An antibody Fv against Escherichia coli 4-hydroxythreonine-4-phosphate dehydrogenase

The surface this antibody covers on E. coli 4-hydroxythreonine-4-phosphate dehydrogenase has three parts: a helical patch, a short strand, and a threonine-rich turn running into a loop.

The target sequence is MERKPVLGIFLGEAAGIGPELVAKVVADGTVYKYCRPVLIGDARVLALGQKIAGVHFQWNVISDPTEADWTTGNVPLLDLKAKF

The starting Fv is VH: QVQLQQSDAELVKPGASVKISCKASGYTSPYYYMHWVKQKPEQGLEWIGYILIDDGETKYNEKFKGKATLTADKSSSTAYMQLNSLTSEDSAVYFCKMNVFDYWGQGTTLTVSS VL: DIVMTQSQKFMSTSLGNRVSVTCKASQNDNQPSAWFQQKPGQSPKTLIYSTSNRQSGVPDRFTGSGSGTDFTLTINNVQSEDLAEYFCQQSEGGKLTFGGGTKLEIK

Modelled complex:
């Protein structure tokens, strides 16, 4: 069984279209067709993207990509604020 | 709105097998895990295993290997759990649980009568 | 394998009080916790995910906290509808591990 690649996905700027687009593809499951995603950015930006997109899903904040677990249904979120 | 609908209660004899179903509706992606959980009366929740609906990848609690077999029909978004060689210890309520949205089915009561 | 222990099997309280349900993991696997409420004859209902995040529709009197091996569900201003059993859970590599449950009684 071939595993899908792990892919880091940057949320982008809060005012841009990135957060909304990312929220949509996570919520409808499209992203999981292609990869095992790790979202990269601020949890508040992700929450804003969810609000704009009108979707809701759960996430787990991680500090290291090796902590990611895609079986939980909580998309991994690597918080850049913790890396500064 | 996502919903999980489980098959009806079962009354079976010892030594038989049963196949319990769980149909997901309101979510069109097959890229999710369906978990199965056992609850005996007056007891806690016990994880049986999961199946990834997309490709049928499974993982089992060691306690249930050989007892439970998980399968799925991707086109109908339906997960199945077959329980073999039933005994009175298998009498319980069985739940399916979707990893996405963390939703639970209504439960299927299995009674194994002597 | 991780064992989740809820040392309090039963708790009794009065309306309006604060109660804390505790849960201890047998080792620190750096995983968050979840909390479920189960009323008699019903399926479990998610209250808390990712240790401290309240599920949509859950009253703000329910809060989750903890880290490492020690996790807590706190119920402020206990209401009559809070009569239920409460379970903690962790997930690791897709394996779900549940606490033994704590039944809350309201005097």
């Amino acid at each position: 069984m071939e595993r899908k690649p792990v892919l880091g996905i940057f949320l982008g700027e809060a005012a841009g279209i990135g957060p909304e687009l990312v929220a949509k593809v996570v919520a409808d499951g499209t992203v999981y067709k292609y990869c095992r995603p790790v979202l990269i950015g601020d949890a508040r930006v992700l929450a804003l993207g969810q609000k704009i997109a009108g979707v809701h899903f759960q996430w787990n904040v991680i500090s290291d990509p090796t902590e990611a677990d895609w079986t939980t249904g909580n998309v991994p979120l690597l918080d850049l604020k913790a890396k500064f | 709105q996502v919903q999980l609908q489980q098959s009806d209660a079962e009354l079976v004899k010892p030594g038989a097998s049963v196949k319990i179903s769980c149909k997901a509706s309101g979510y069109t992606s097959p890229y999710y895990y369906m978990h199965w959980v056992k609850q005996k009366p007056e007891q806690g929740l016990e994880w049986i295993g999961y199946i990834l609906i997309d490709d049928g990848e499974t993982k089992y609690n060691e306690k249930f290997k050989g007892k439970a077999t998980l399968t799925a029909d991707k086109s109908s978004s339906t997960a199945y759990m077959q329980l073999n060689s039933l005994t009175s210890e298998d009498s319980a309520v069985y739940f399916c649980k979707m990893n996405v949205f963390d939703y639970w089915g209504q439960g299927t009561t299995l009674t194994v009568s002597s | 394998d991780i064992v989740m222990t809820q040392s309090q099997k039963f708790m009794s309280t009065s309306l309006g009080n604060r109660v804390s349900v505790t849960c201890k993991a047998s080792q620190n696997d750096n995983q968050p916790s979840a909390w479920f409420q189960q009323k008699p004859g019903q399926s479990p209902k998610t209250l808390i995910y990712s240790t401290s995040n309240r599920q949509s529709g859950v009253p703000d009197r329910f809060t989750g906290s903890g880290s490492g091996t020690d996790f807590t569900l706190t119920i402020n201003n206990v209401q009559s509808e809070d009569l239920a059993e409460y379970f903690c859970q962790q997930s690791e590599g897709g394996k779900l591990t549940f606490g033994g449950g704590t039944k809350l009684e309201i005097k």

Numbering is sequential along each chain; antibody residues are marked heavy or light, and all others are the target's. Every structure and binding outcome here is computed, and none has been measured. The starting design is our first reference, and each variant is built on the reference of the moment.

We begin with heavy Y31I and heavy E57F. Heavy Tyr31, in CDR-H1, rests against target Tyr32 and Lys33, while heavy Glu57 has no lasting contact. Computed binding goes down. The variant cannot be placed reliably on the target, and neither substitution can be blamed individually.

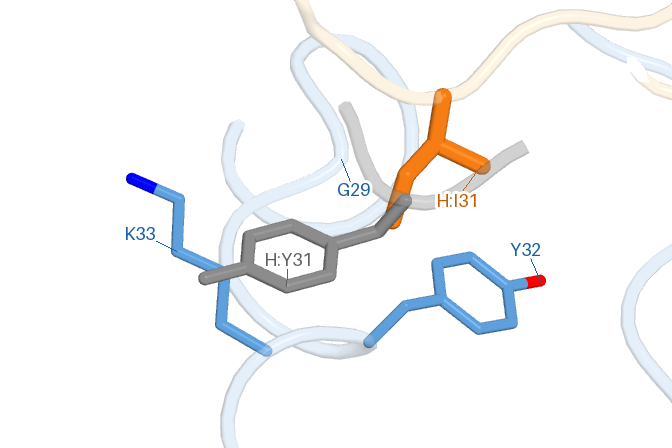
Heavy Y31I with target Gly29, Tyr32 and Lys33, the old side chain in gray, the new in orange and the target in blue. Dashes in these pictures mark polar contacts in a single prediction; some don't hold up in repeat predictions, and the text doesn't count them.

Next come heavy V100P in CDR-H3 and light P32N in CDR-L1, whose original residues only graze target Gly73 and Asn60, respectively. This is a better predicted binder and becomes the reference. The proline settles against Gly73, the asparagine hydrogen-bonds to Asn60, and heavy Asn99 gains a bond to the Thr72 backbone. A stiffer loop and a matched amide could both help.

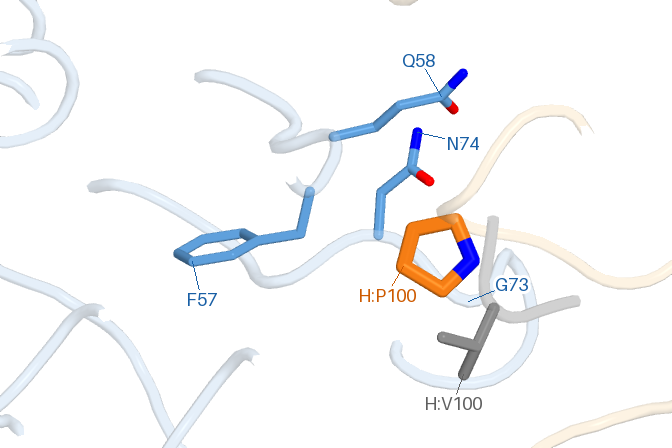
Heavy V100P with target Phe57, Gln58, Gly73 and Asn74.

Heavy D54L replaces a CDR-H2 aspartate that now just brushes target Lys4. Computed binding drops. The leucine finds no partner, and light Ser50 loses its hydrogen bond to Asn60. A negative charge near that lysine may be useful even without close contact.

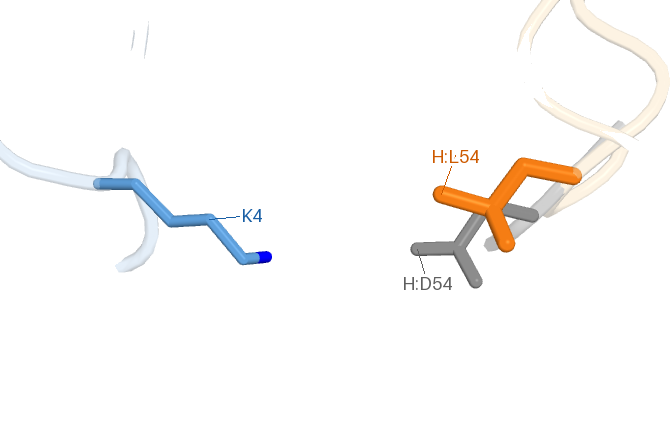
Heavy D54L with target Lys4.

Light L96W enlarges a CDR-L3 residue that makes no sustained target contact. Computed binding goes up, and we have a new reference. The tryptophan also stays off the target, but heavy Tyr33 gains contacts with Gly73 and the Trp70 backbone, and heavy Pro100 shifts from Gly73 to Phe57. The effect is probably indirect, through packing between the loops.

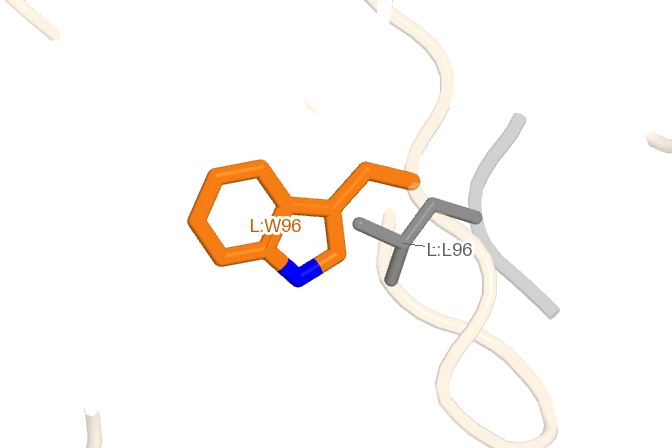
Close-up of light L96W, with no target residue near enough to draw.

In CDR-L2, light S50L changes a serine lying against target Asn60. The result is a much poorer predicted binder, with no dependable docked structure. Leucine may be too bulky and greasy for this polar spot.

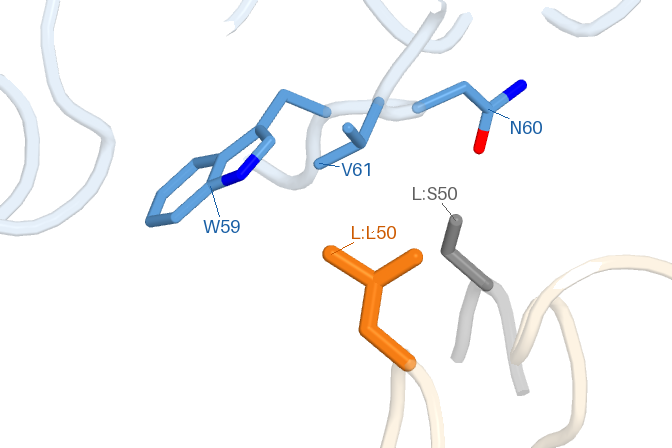
Light S50L with target Trp59, Asn60 and Val61.

Now we pair heavy P30T with heavy Y33F. Heavy Pro30 has no regular contact; heavy Tyr33 touches target Thr71 and Gly73 and hydrogen-bonds to the Trp70 backbone. Computed binding rises, so both carry forward. Phenylalanine keeps the packing without that bond, the threonine makes no firm contact, and heavy Ser29 now meets Asp28. The hydroxyl looks dispensable, though we cannot divide the credit.

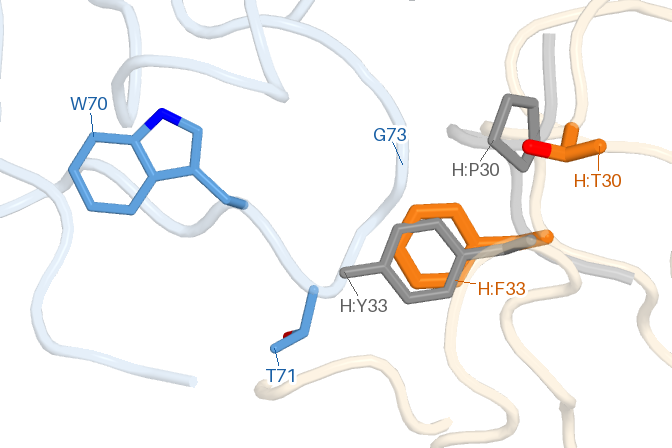
Heavy Y33F and P30T with target Trp70, Thr71 and Gly73.

Heavy Y50L and light G94N both involve target Thr71, which heavy Tyr50 skims and light Gly94 hydrogen-bonds through its backbone. Computed binding falls sharply, and no trustworthy pose emerges. A side chain in place of the glycine might disturb CDR-L3, but losing the tyrosine could also matter.

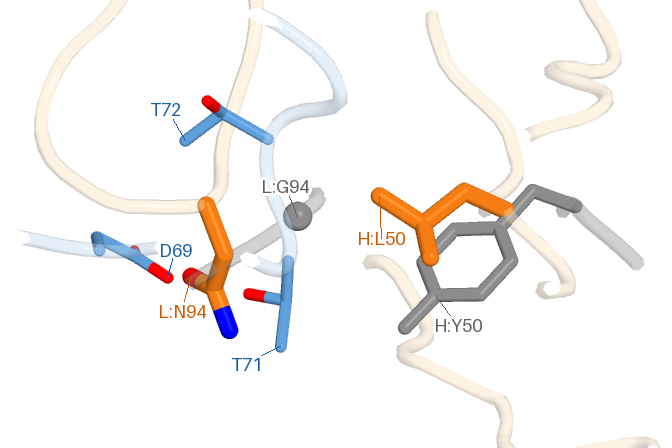
Light G94N and heavy Y50L with target Asp69, Thr71 and Thr72.

Consider heavy S29G with heavy Y31V. The serine touches target Asp28 and hydrogen-bonds to its backbone, and the tyrosine leans on Tyr32. This variant is a far poorer predicted binder. Glycine hardly reaches Asp28, although valine contacts Gly29, Tyr32 and Lys33. A looser loop, the missing ring, or both may be responsible.

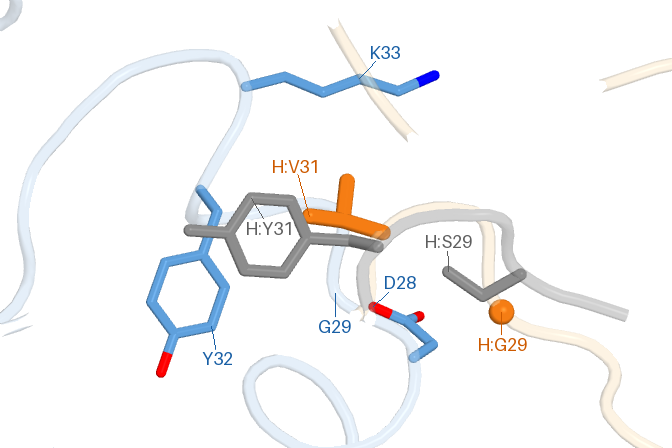
Heavy Y31V and S29G with target Asp28, Gly29, Tyr32 and Lys33.

Heavy S29P replaces the same serine, with its bond to the target Asp28 backbone. Here computed binding goes up, and the variant takes over as reference. Proline still lies against Asp28, heavy Thr30 now makes two hydrogen bonds to that residue's backbone, and heavy Tyr31 adds contact with Gly29. Proline plausibly holds CDR-H1 in a shape that fits the helix.

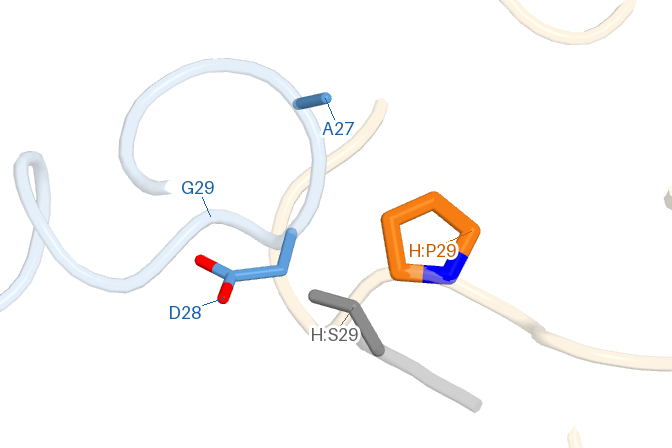
Heavy S29P with target Ala27, Asp28 and Gly29.

Light Q55F swaps out a CDR-L2 glutamine that hydrogen-bonds to target Gln58. It gives a poorer predicted binder. The ring rests on His56 and Gln58, but the bond is gone, as are those from heavy Asn99 to Asn74 and light Gly94 to Thr71. Nonpolar contact apparently cannot replace the amide pairing.

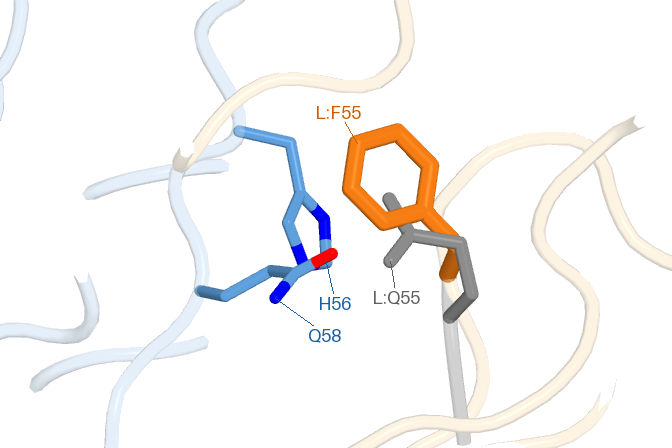
Light Q55F with target His56 and Gln58.

We turn to heavy L52F with light S91N. The CDR-H2 leucine has no consistent contact, and the CDR-L3 serine scarcely meets target Thr72. Computed binding goes down a long way. The asparagine bonds to the Thr72 backbone and the phenylalanine stays clear of the target, while heavy Thr30 loses both bonds to Asp28, which may outweigh the gain.

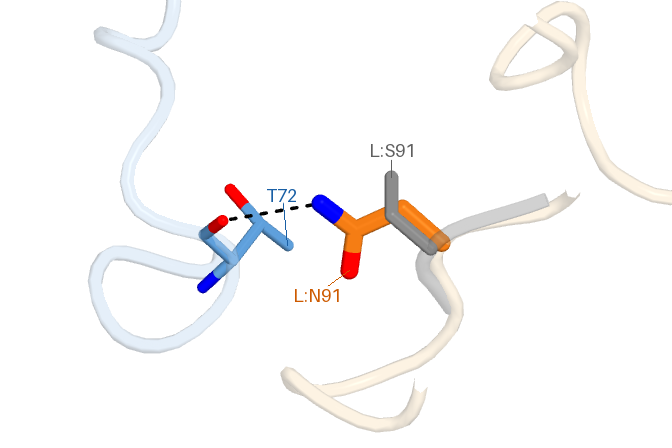
Light S91N with target Thr72.

Light G94A adds a methyl group to the glycine whose backbone bonds to target Thr71. Computed binding declines. Alanine touches Thr71, but that bond disappears, along with those from light Gly93 to Asp69 and Thr71. The turn seems to need glycine's backbone freedom, which would also fit the earlier asparagine variant.

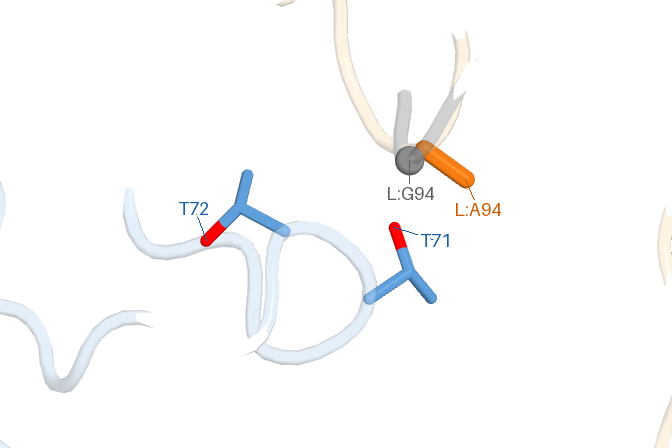
Light G94A with target Thr71 and Thr72.

Heavy Y31A removes the ring that sits against target Gly29 and Tyr32. This is a much poorer predicted binder. Alanine makes only glancing contacts, while heavy Pro29 leaves Asp28 and heavy Phe33 leaves Thr71 and Gly73. The tyrosine may brace the whole loop.

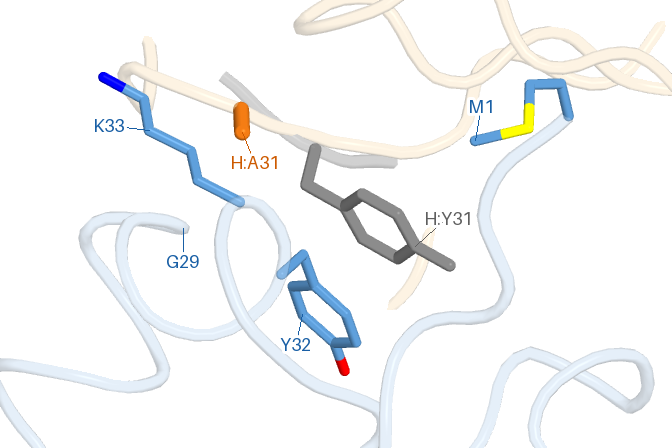
Heavy Y31A with target Met1, Gly29, Tyr32 and Lys33.

In CDR-H3, heavy F101L alters a phenylalanine nestled against target Ala27 and Phe57. Computed binding drops steeply. Leucine keeps Phe57 but loses Ala27, and heavy Asn99 gives up its bond to Thr72. The larger, flat ring is probably needed to span helix and loop.

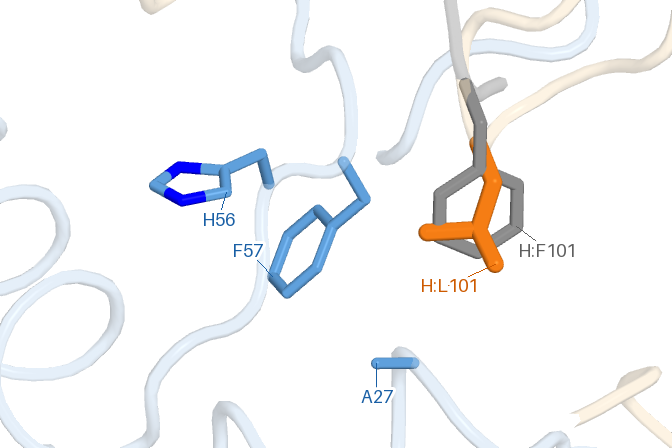
Heavy F101L with target Ala27, His56 and Phe57.

Heavy L52F by itself changes a leucine with no stable target contact. The variant is a far poorer predicted binder. Phenylalanine makes no contact either, and heavy Thr30 again loses both bonds to Asp28, suggesting that the ring crowds CDR-H1. This substitution is enough to explain the earlier pair's drop, leaving the effect of light S91N unknown.

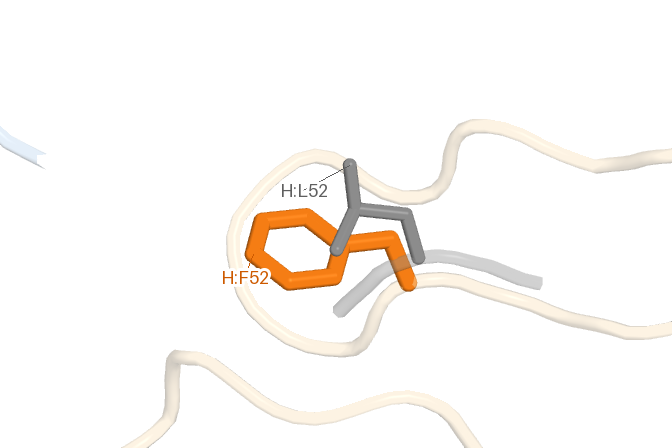
Close-up of heavy L52F, with no target residue within drawing range.

Heavy Y31M puts a flexible chain where tyrosine meets target Gly29 and Tyr32. Computed binding goes down substantially. Methionine keeps both contacts and adds a backbone bond to Asp28, so the contacts alone do not explain the loss. Taken with isoleucine, valine and alanine, it suggests a preference for a rigid aromatic ring.

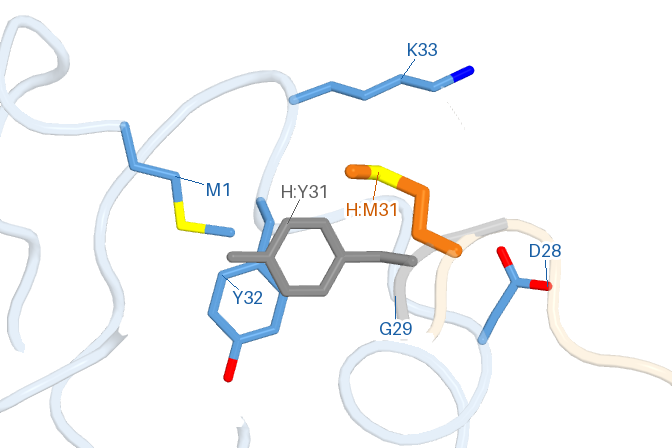
Heavy Y31M with target Met1, Asp28, Gly29, Tyr32 and Lys33.

The best design overall carries heavy S29P, P30T, Y33F and V100P with light P32N and L96W. It is a far better predicted binder than the start, and its interface is modelled with confidence.

Its sequence is VH: QVQLQQSDAELVKPGASVKISCKASGYTPTYYFMHWVKQKPEQGLEWIGYILIDDGETKYNEKFKGKATLTADKSSSTAYMQLNSLTSEDSAVYFCKMNPFDYWGQGTTLTVSS VL: DIVMTQSQKFMSTSLGNRVSVTCKASQNDNQNSAWFQQKPGQSPKTLIYSTSNRQSGVPDRFTGSGSGTDFTLTINNVQSEDLAEYFCQQSEGGKWTFGGGTKLEIK

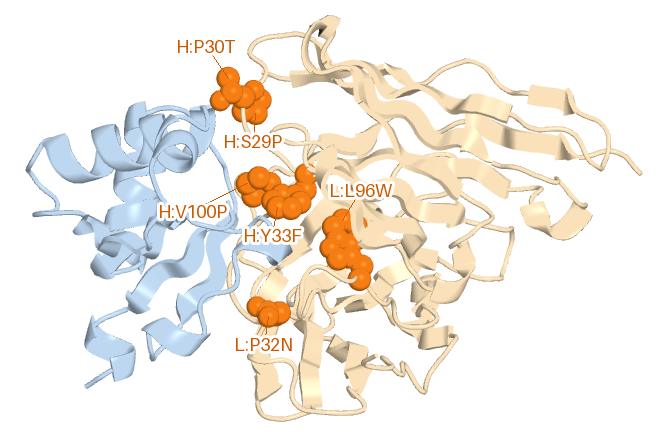
The whole final complex, with the target pale blue, the binder pale orange and side chains that differ from the start as orange spheres.

So what does this target want? At the helical patch, the predictions favor heavy Pro29 and Thr30 against Asp28, the ring of heavy Tyr31 against Gly29 and Tyr32, and heavy Phe101 bridging Ala27 and Phe57, with heavy Pro100 beside it. Along the strand, they favor polar side chains: light Asn32 and the small light Ser50 near Asn60, and light Gln55 opposite Gln58. From Asp69 to Asn74, they favor backbone hydrogen bonds from light Gly93 and Gly94, the amide of heavy Asn99, and an aromatic ring at heavy 33. Behind the interface, tryptophan is preferred at light 96.

The predictions argue against aliphatic replacements for heavy Tyr31 or Phe101, hydrophobic ones for heavy Asp54, light Ser50 or light Gln55, a side chain at light 94, and phenylalanine at heavy 52.